# Designing an antibody Fv against a bacterial translation initiation inhibitor

The target is a bacterial protein annotated as a translation initiation inhibitor, and the sequence below may be one domain of it. The binder is an antibody Fv, with a heavy chain (HC) and a light chain (LC). Every verdict on binding here is a prediction drawn from scoring a modelled interface; the structures are computed too, and nothing was measured.

Target sequence: MKPKSIHTPNAPQAIGPYSQAICFGDLIFTSGSIALQANGEFVQGGIKEQSEQVMQNLQAVLEASGSGLEYVLKTTCFLADMGDFAVFNEIYAKAFGTHKPARSTIAVKSLPKDALVEVEVIATKKVDSSS

Starting Fv, the first parent sequence: VH: EVQLQESGPSLVKPSQTLSLTCSVTGDSVSSIRLSWIRKFPGNKLEYMGYINTGGSTLYHPSLKSRISITRDTSKNQHYLQLSSVTTEDTATYYCANLRKNYWGEGTLVTVSA VL: DIVLTQSPATLSVTPGDSVSLSCRASQSISTQLHWYQQKSHESPRLLIKYAKTLQSGIPSRFSGSGSGTDFTLSINSVETEDFGMYFCQQYYDALYTFGGGTKLEIK

Modelled complex:
Amino acid sequence: MKPKSIHTPNAPQAIGPYSQAICFGDLIFTSGSIALQANGEFVQGGIKEQSEQVMQNLQAVLEASGSGLEYVLKTTCFLADMGDFAVFNEIYAKAFGTHKPARSTIAVKSLPKDALVEVEVIATKKVDSSS
Amino acid sequence: EVQLQESGPSLVKPSQTLSLTCSVTGDSVSSIRLSWIRKFPGNKLEYMGYINTGGSTLYHPSLKSRISITRDTSKNQHYLQLSSVTTEDTATYYCANLRKNYWGEGTLVTVSA
Amino acid sequence: DIVLTQSPATLSVTPGDSVSLSCRASQSISTQLHWYQQKSHESPRLLIKYAKTLQSGIPSRFSGSGSGTDFTLSINSVETEDFGMYFCQQYYDALYTFGGGTKLEIK
Repeated sequence: MKPKSIHTPNAPQAIGPYSQAICFGDLIFTSGSIALQANGEFVQGGIKEQSEQVMQNLQAVLEASGSGLEYVLKTTCFLADMGDFAVFNEIYAKAFGTHKPARSTIAVKSLPKDALVEVEVIATKKVDSSS
Repeated sequence: EVQLQESGPSLVKPSQTLSLTCSVTGDSVSSIRLSWIRKFPGNKLEYMGYINTGGSTLYHPSLKSRISITRDTSKNQHYLQLSSVTTEDTATYYCANLRKNYWGEGTLVTVSA
Repeated sequence: DIVLTQSPATLSVTPGDSVSLSCRASQSISTQLHWYQQKSHESPRLLIKYAKTLQSGIPSRFSGSGSGTDFTLSINSVETEDFGMYFCQQYYDALYTFGGGTKLEIK
């Protein structure tokens, strides 16, 4: 069984040697998302606006993968500065609602395009009631 | 060590365009966000805007019709242009990367007839 | 945009006094507030990030507190080198703004 690449026009296009996500069986592995819009423009905002866009991008990629935020198993969150954690965490919590994936959060030296936040997830596909 | 240095004319006449250069050493202009900030007589600071690493800009709404922030990667420089200046634009102008806390020394620009 | 109101505008003290400088935001900015010092003919110097995180090389007599809309910079036992301007700056949204400043001057 070969891994399957995922593509959707509803999230930022891959502009390098990566896929928006890779599916293998029921598992979905997303690329890290920064605050790019689907049209390729970077969000002109602070940590609140960038976090909101990141979560929207992940939702779009997961939906195209037959999944959703409620099926996320693990998140890995990269911040340009840990001082942004409280605002990031508020937006993260709203996006997941009552779902609480496993999580790692770290501060890094820098992120692509001078982003404040990047998030990647591992998820499972939705349960198909027709099976 | 990253260093930022502002340069340009110290005197500009009303209605002209103020043009300043920020020279960067120790880093590439394509890998840092550059902000312009000015300090008025009376010690008030105004954030004017930035250019990000991808070349996109954000400008203070009160300046949006008059301001341009650009860069030249071959010279490793950023530029500020402020058109149609008045005496109210007299200030010390700084270039800075606020996230990494780098500030230039500042340059005083006086607008007078 | 987010307005930061600093008070008092001027604070005259004798070296050795302890002081508190106020910064009030027009909306909640969580802990996204930085404090700068600026002496005459110098660039601003970052003192405190994210309301309370003291920066490397800044004396421990400086401290910050607050969240939401009300923030305080405290200086315990002011020294002669501390006189100058103090600014708060919000780091909550991309259009950063500065407070109007507090001048700390010798009495």

Numbers run sequentially along each chain as shown, so they need not match standard antibody schemes.

## The site and the starting contacts

The modelled site combined loops with the exposed faces of helices. HC sat over target Gln44 and the loop holding Lys113, Asp114 and Leu116. Its Arg33 and Arg99 both formed salt bridges with Asp114, while its Tyr50 hydrogen-bonded to Gln44. LC covered Gly45, Lys48 and the stretch from Asp81 to Val87, with its Lys49 paired to Asp81 and its Gln32 hydrogen-bonded to Asp84.

## CDR-H2, CDR-L3 and the LC framework lysine

The first candidate carried two substitutions, HC Ser56 to Gln in CDR-H2 and LC Tyr92 to Phe in CDR-L3. Ser56 had only grazed target Glu41 and Gln44, while Tyr92 lay against Lys48 and Val87. The modelled interface improved, and both changes were carried forward. Gln56 now hydrogen-bonded through its side chain to the backbone of Phe42, and Phe92 kept light contact with Gly46, Ile47 and Lys48. The longer amide side chain probably helped by reaching a partner that serine had not, though the pair was tested only together.

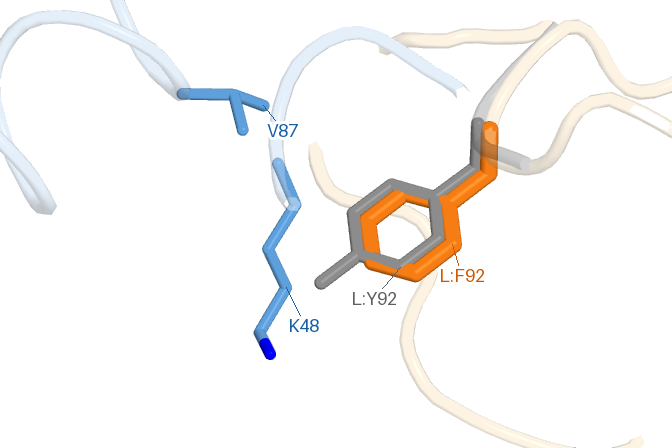
LC Tyr92 to Phe near target Lys48 and Val87, with the old side chain in gray, the new one in orange and the target's residues in blue. Dashes in these pictures mark polar contacts in a single prediction; the text counts only contacts that most of the models share.

The next candidate changed HC Thr53 to Asp and HC Leu58 to Gly, both in CDR-H2. Thr53 touched Lys113 and Asp114 lightly, and Leu58 just met Gln44. The modelled interface deteriorated, so the parent sequence stayed. Asp53 rested against Lys113, Gly58 reached nothing, and HC Asn52 and Gln56 picked up hydrogen bonds to Gln44. Those gains did not explain the decline; one possible cause is repulsion between Asp53 and the like-charged Asp114.

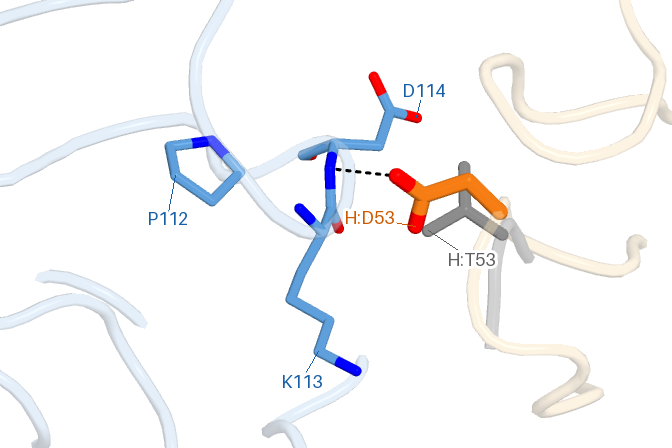
HC Thr53 to Asp, with target Pro112, Lys113 and Asp114.

Two LC positions came next: Lys49 to Asn in the framework and Asp93 to Leu in CDR-L3. Lys49 held the salt bridge with Asp81, whereas Asp93 made slight contact with Gly46. The modelled interface deteriorated severely, and neither substitution was kept. The prediction gave no reliable placement for the new side chains, so their contacts cannot be read. Asparagine has no charge with which to replace the lysine's pairing, a likely part of the loss.

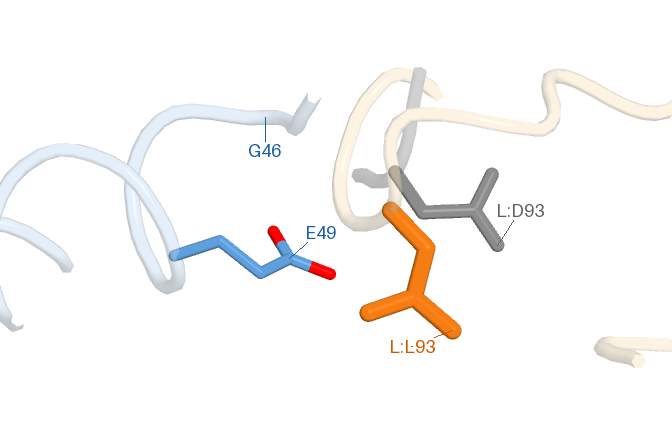
LC Asp93 to Leu, with target Gly46 and Glu49.

## CDR-H3 and the surrounding loops

Another candidate combined HC Arg99 to Gly in CDR-H3 with LC Thr31 to Leu in CDR-L1. Arg99 bonded to Asp114 through both a salt bridge and a hydrogen bond to its backbone, and also lay against Leu116; Thr31 brushed Gly83. The modelled interface deteriorated, leaving the parent sequence in place. Neither new residue had a steady target contact. HC Arg33 and Asn97 gained hydrogen bonds to Asp114, but these apparently did not make up for the missing arginine side chain and its charge.

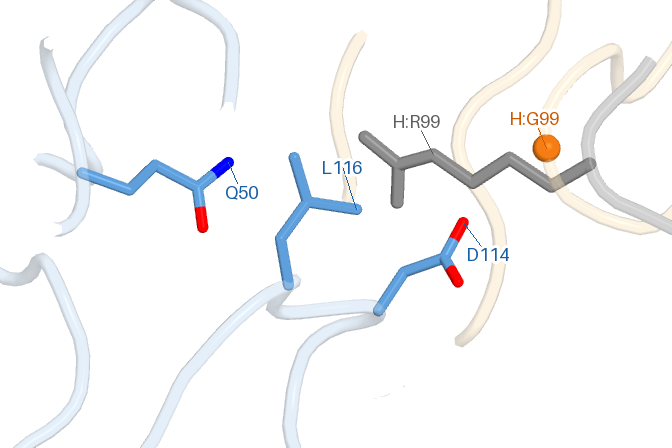
HC Arg99 to Gly, with target Gln50, Asp114 and Leu116.

HC Ile32 to Leu, in CDR-H1, was then paired with HC Gln56 to Asn. Ile32 had no steady target contact, and Gln56 was the residue bonded to the Phe42 backbone. Again the modelled interface deteriorated, and the parent sequence was retained. Leu32 still touched nothing, while Asn56 lost the Phe42 bond and only skimmed Gln44. Asparagine has the same amide on a shorter side chain, so insufficient reach is a reasonable inference.

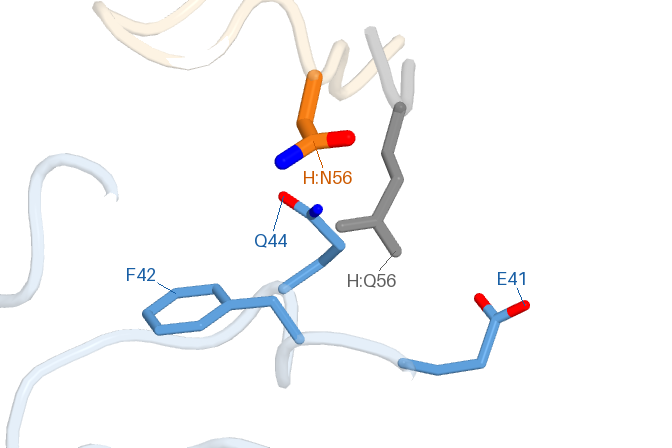
HC Gln56 to Asn, with target Glu41, Phe42 and Gln44.

In CDR-L3, a candidate changed LC Phe92 to Asn and LC Ala94 to Leu. Phe92 had its light contact with Gly46, Ile47 and Lys48; Ala94 sat against Gly45. The modelled interface deteriorated, and both substitutions were dropped. Asn92 made slight contact with Glu49 and Val87, Leu94 covered Gly45 and Glu49, and HC Tyr50 lost its hydrogen bond to Gln44. The extra bulk at 94 evidently did not compensate for the other changes, which may include the loss of the aromatic ring at 92.

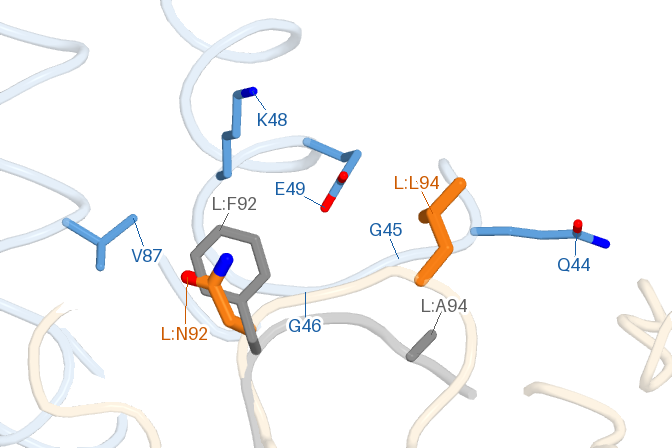
LC Phe92 to Asn and LC Ala94 to Leu, with target Gln44, Gly45, Gly46, Lys48, Glu49 and Val87.

## CDR-L1 and its neighbors

LC Thr31 to Asn and LC Asp93 to Thr formed the next pair. In the parent sequence, Thr31 brushed Gly83 and Asp93 brushed Gly46. This time the modelled interface improved, and both substitutions entered the parent sequence. Asn31 hydrogen-bonded to the backbone of Gly83, while Thr93 kept only slight contact with Gly46. The amide of Asn31 offers a likely reason, although the contribution of Thr93 was not separated from it.

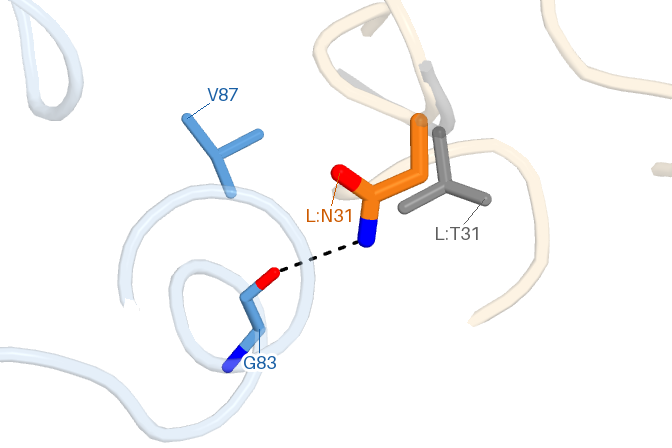
LC Thr31 to Asn, with target Gly83 and Val87.

The following candidate introduced two long, positively charged side chains: HC Asn52 to Lys in CDR-H2 and LC Ser30 to Arg in CDR-L1. Asn52 had lightly touched Gln44, and Ser30 had done the same with Val87. The modelled interface deteriorated severely, so the parent sequence was unchanged. Neither new side chain could be placed with confidence, and the contacts therefore give no firm explanation. The added size and charge may have been poorly accommodated.

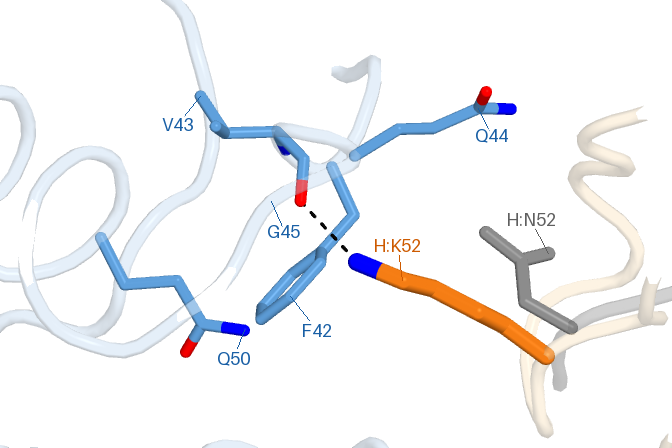
HC Asn52 to Lys, with target Phe42, Val43, Gln44, Gly45 and Gln50.

## CDR-H1 and the tip of CDR-H2

HC Arg33 to Leu in CDR-H1 and HC Lys100 to Ser in CDR-H3 were tried together. Both original residues made light contact with Asp114. The modelled interface deteriorated, and the substitutions were not kept. Leu33 formed a hydrogen bond from its own backbone to Asp114, but Ser100 had no steady contact. Removing two positive charges near an acidic residue is the likeliest reason.

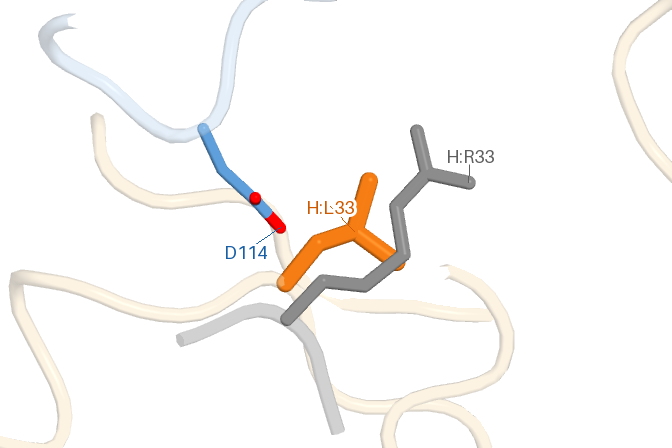
HC Arg33 to Leu, with target Asp114.

A candidate with HC Ile32 to Arg and HC Gly54 to Met followed. Neither Ile32 in CDR-H1 nor Gly54 in CDR-H2 had a steady target contact. The modelled interface improved, and the pair joined the parent sequence. Met54 settled against Leu36, Phe42 and Lys113, Arg32 lightly met Asp114, and HC Lys100 gained a hydrogen bond to the backbone of Lys109. The new hydrophobic contact of Met54 probably contributed, as might the charge of Arg32; the pairing leaves their shares unknown.

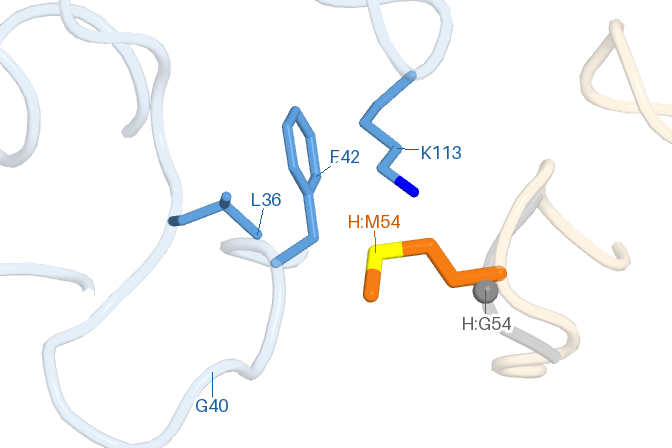
HC Gly54 to Met, with target Leu36, Gly40, Phe42 and Lys113.

## CDR-H1 and CDR-L2

HC Leu34 to Trp and LC Gln55 to Glu changed two residues without steady target contacts. The modelled interface held about level, and the parent sequence was kept. Trp34 and Glu55 also stayed clear of the target. Around them, HC Arg99 exchanged its bonds with Asp114 for a salt bridge with Asp84, while HC Arg32 formed one with Asp114. This trade between charged contacts may explain the even result.

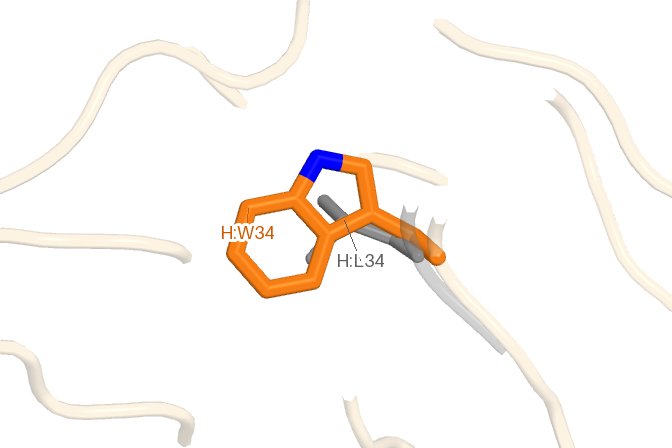
HC Leu34 to Trp, with no target residue close enough to be drawn.

Next, a tyrosine was replaced in each chain: HC Tyr50 to Gln and LC Tyr50 to Leu. The HC tyrosine hydrogen-bonded to Gln44; the LC one lay against Asp81, Gly83 and Asp84 and also hydrogen-bonded to Asp84. The modelled interface deteriorated severely, and both tyrosines were retained. HC Gln50 preserved the bond to Gln44, but LC Leu50 touched only Gly83, and HC Thr53 lost its contacts with Lys113 and Asp114. Leucine's side chain cannot hydrogen-bond to Asp84, which probably accounts for part of the damage.

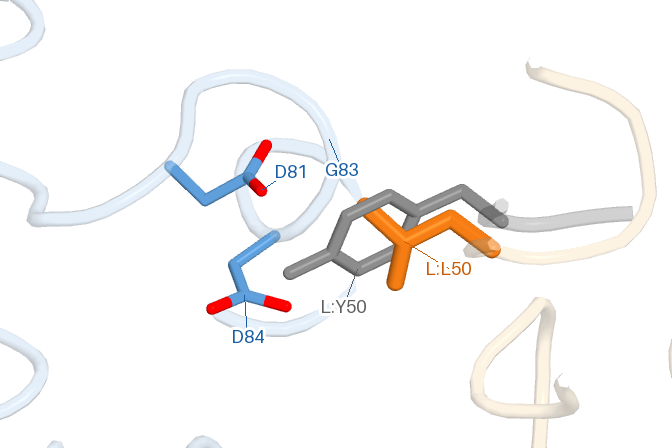
LC Tyr50 to Leu, with target Asp81, Gly83 and Asp84.

HC Ser30 to Thr was then combined with HC Leu34 to Trp, both in CDR-H1 and both at positions away from the target. There was essentially no change in the modelled interface, and the parent sequence stood. Neither new residue reached the target, which fits the flat result, even though HC Arg99 lost its hydrogen bond to the Asp114 backbone.

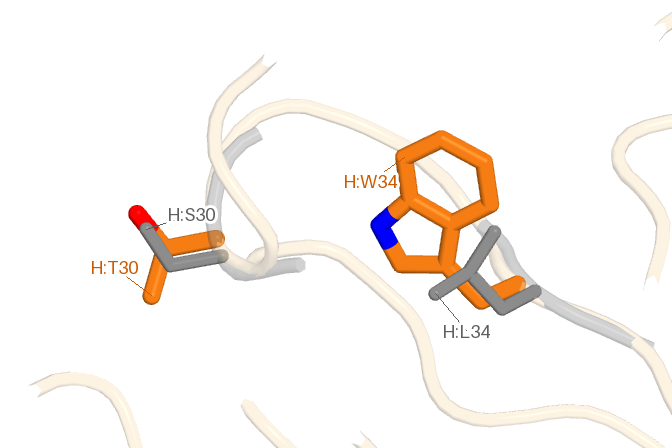
HC Ser30 to Thr and HC Leu34 to Trp, with no target residue close enough to be drawn.

HC Ser31 to Asn and LC Leu95 to Pro came after that. Ser31 skimmed Asp114, and Leu95 touched nothing. The modelled interface stayed about the same, so neither was adopted. Asn31 made the same slight contact and Pro95 made none. HC Arg33 and Tyr50 gained hydrogen bonds to the Gly45 backbone, yet the contacts do not show why these brought no benefit.

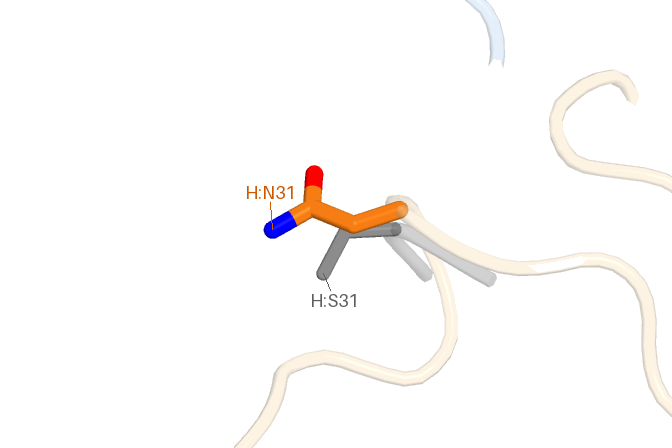
HC Ser31 to Asn, with no target residue close enough to be drawn.

One more candidate joined HC Ser31 to Asn with HC Leu34 to Trp. As before, Ser31 only skimmed Asp114 and Leu34 was out of reach. The modelled interface was again roughly unchanged, and the parent sequence remained. Asn31 and Trp34 added no steady contact. HC Arg32 gained a salt bridge with Asp114 while Arg99 lost its backbone hydrogen bond there, a plausible balance.

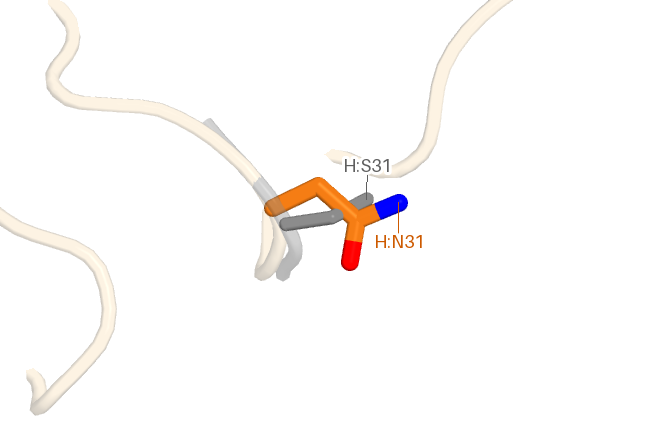
HC Ser31 to Asn, with no target residue close enough to be drawn.

## The final design

The best design was the parent sequence containing HC Ile32 to Arg, Gly54 to Met and Ser56 to Gln, plus LC Thr31 to Asn, Tyr92 to Phe and Asp93 to Thr. Its modelled interface was far better than that of the starting Fv, and was predicted with confidence.

Final Fv: VH: EVQLQESGPSLVKPSQTLSLTCSVTGDSVSSRRLSWIRKFPGNKLEYMGYINTMGQTLYHPSLKSRISITRDTSKNQHYLQLSSVTTEDTATYYCANLRKNYWGEGTLVTVSA VL: DIVLTQSPATLSVTPGDSVSLSCRASQSISNQLHWYQQKSHESPRLLIKYAKTLQSGIPSRFSGSGSGTDFTLSINSVETEDFGMYFCQQYFTALYTFGGGTKLEIK

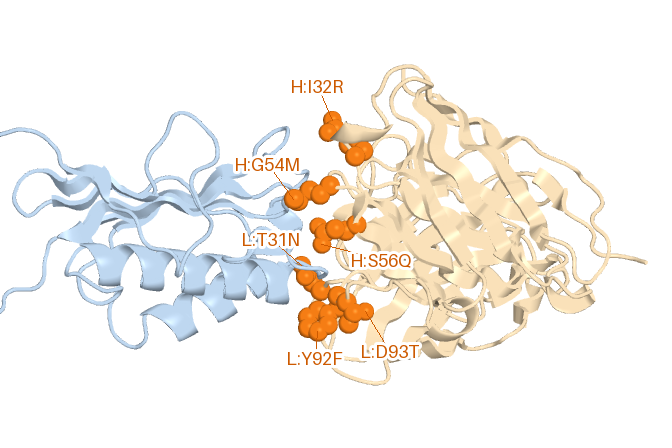
The whole final complex, with the target in pale blue, the binder in pale orange and the side chains that differ from the start as orange spheres.

## What this target wants from a binder

The predictions favor positive charge from HC facing Asp114. Arg99 is the main anchor, with Arg33 and Lys100 in support; candidates that removed these charges were predicted to be worse, though always alongside another change. In CDR-H2, they favor a side chain at 56 long enough to reach the Phe42 backbone, as glutamine did and asparagine did not, and a flexible hydrophobic one at 54 to cover Leu36 and Phe42. Thr53 is best left free of negative charge.

On LC, the predictions favor Lys49 opposite Asp81, Tyr50 beside Asp84, a polar asparagine at 31 for the Gly83 backbone and an aromatic residue at 92. Leucine fared poorly at 31, 50, 93 and 94, but each time with a partner substitution that may share the blame. Long basic side chains at HC 52 and LC 30 also look risky as a pair. HC 30, 31 and 34 offered little leverage with the substitutions tried, so effort is better spent on residues that reach the target.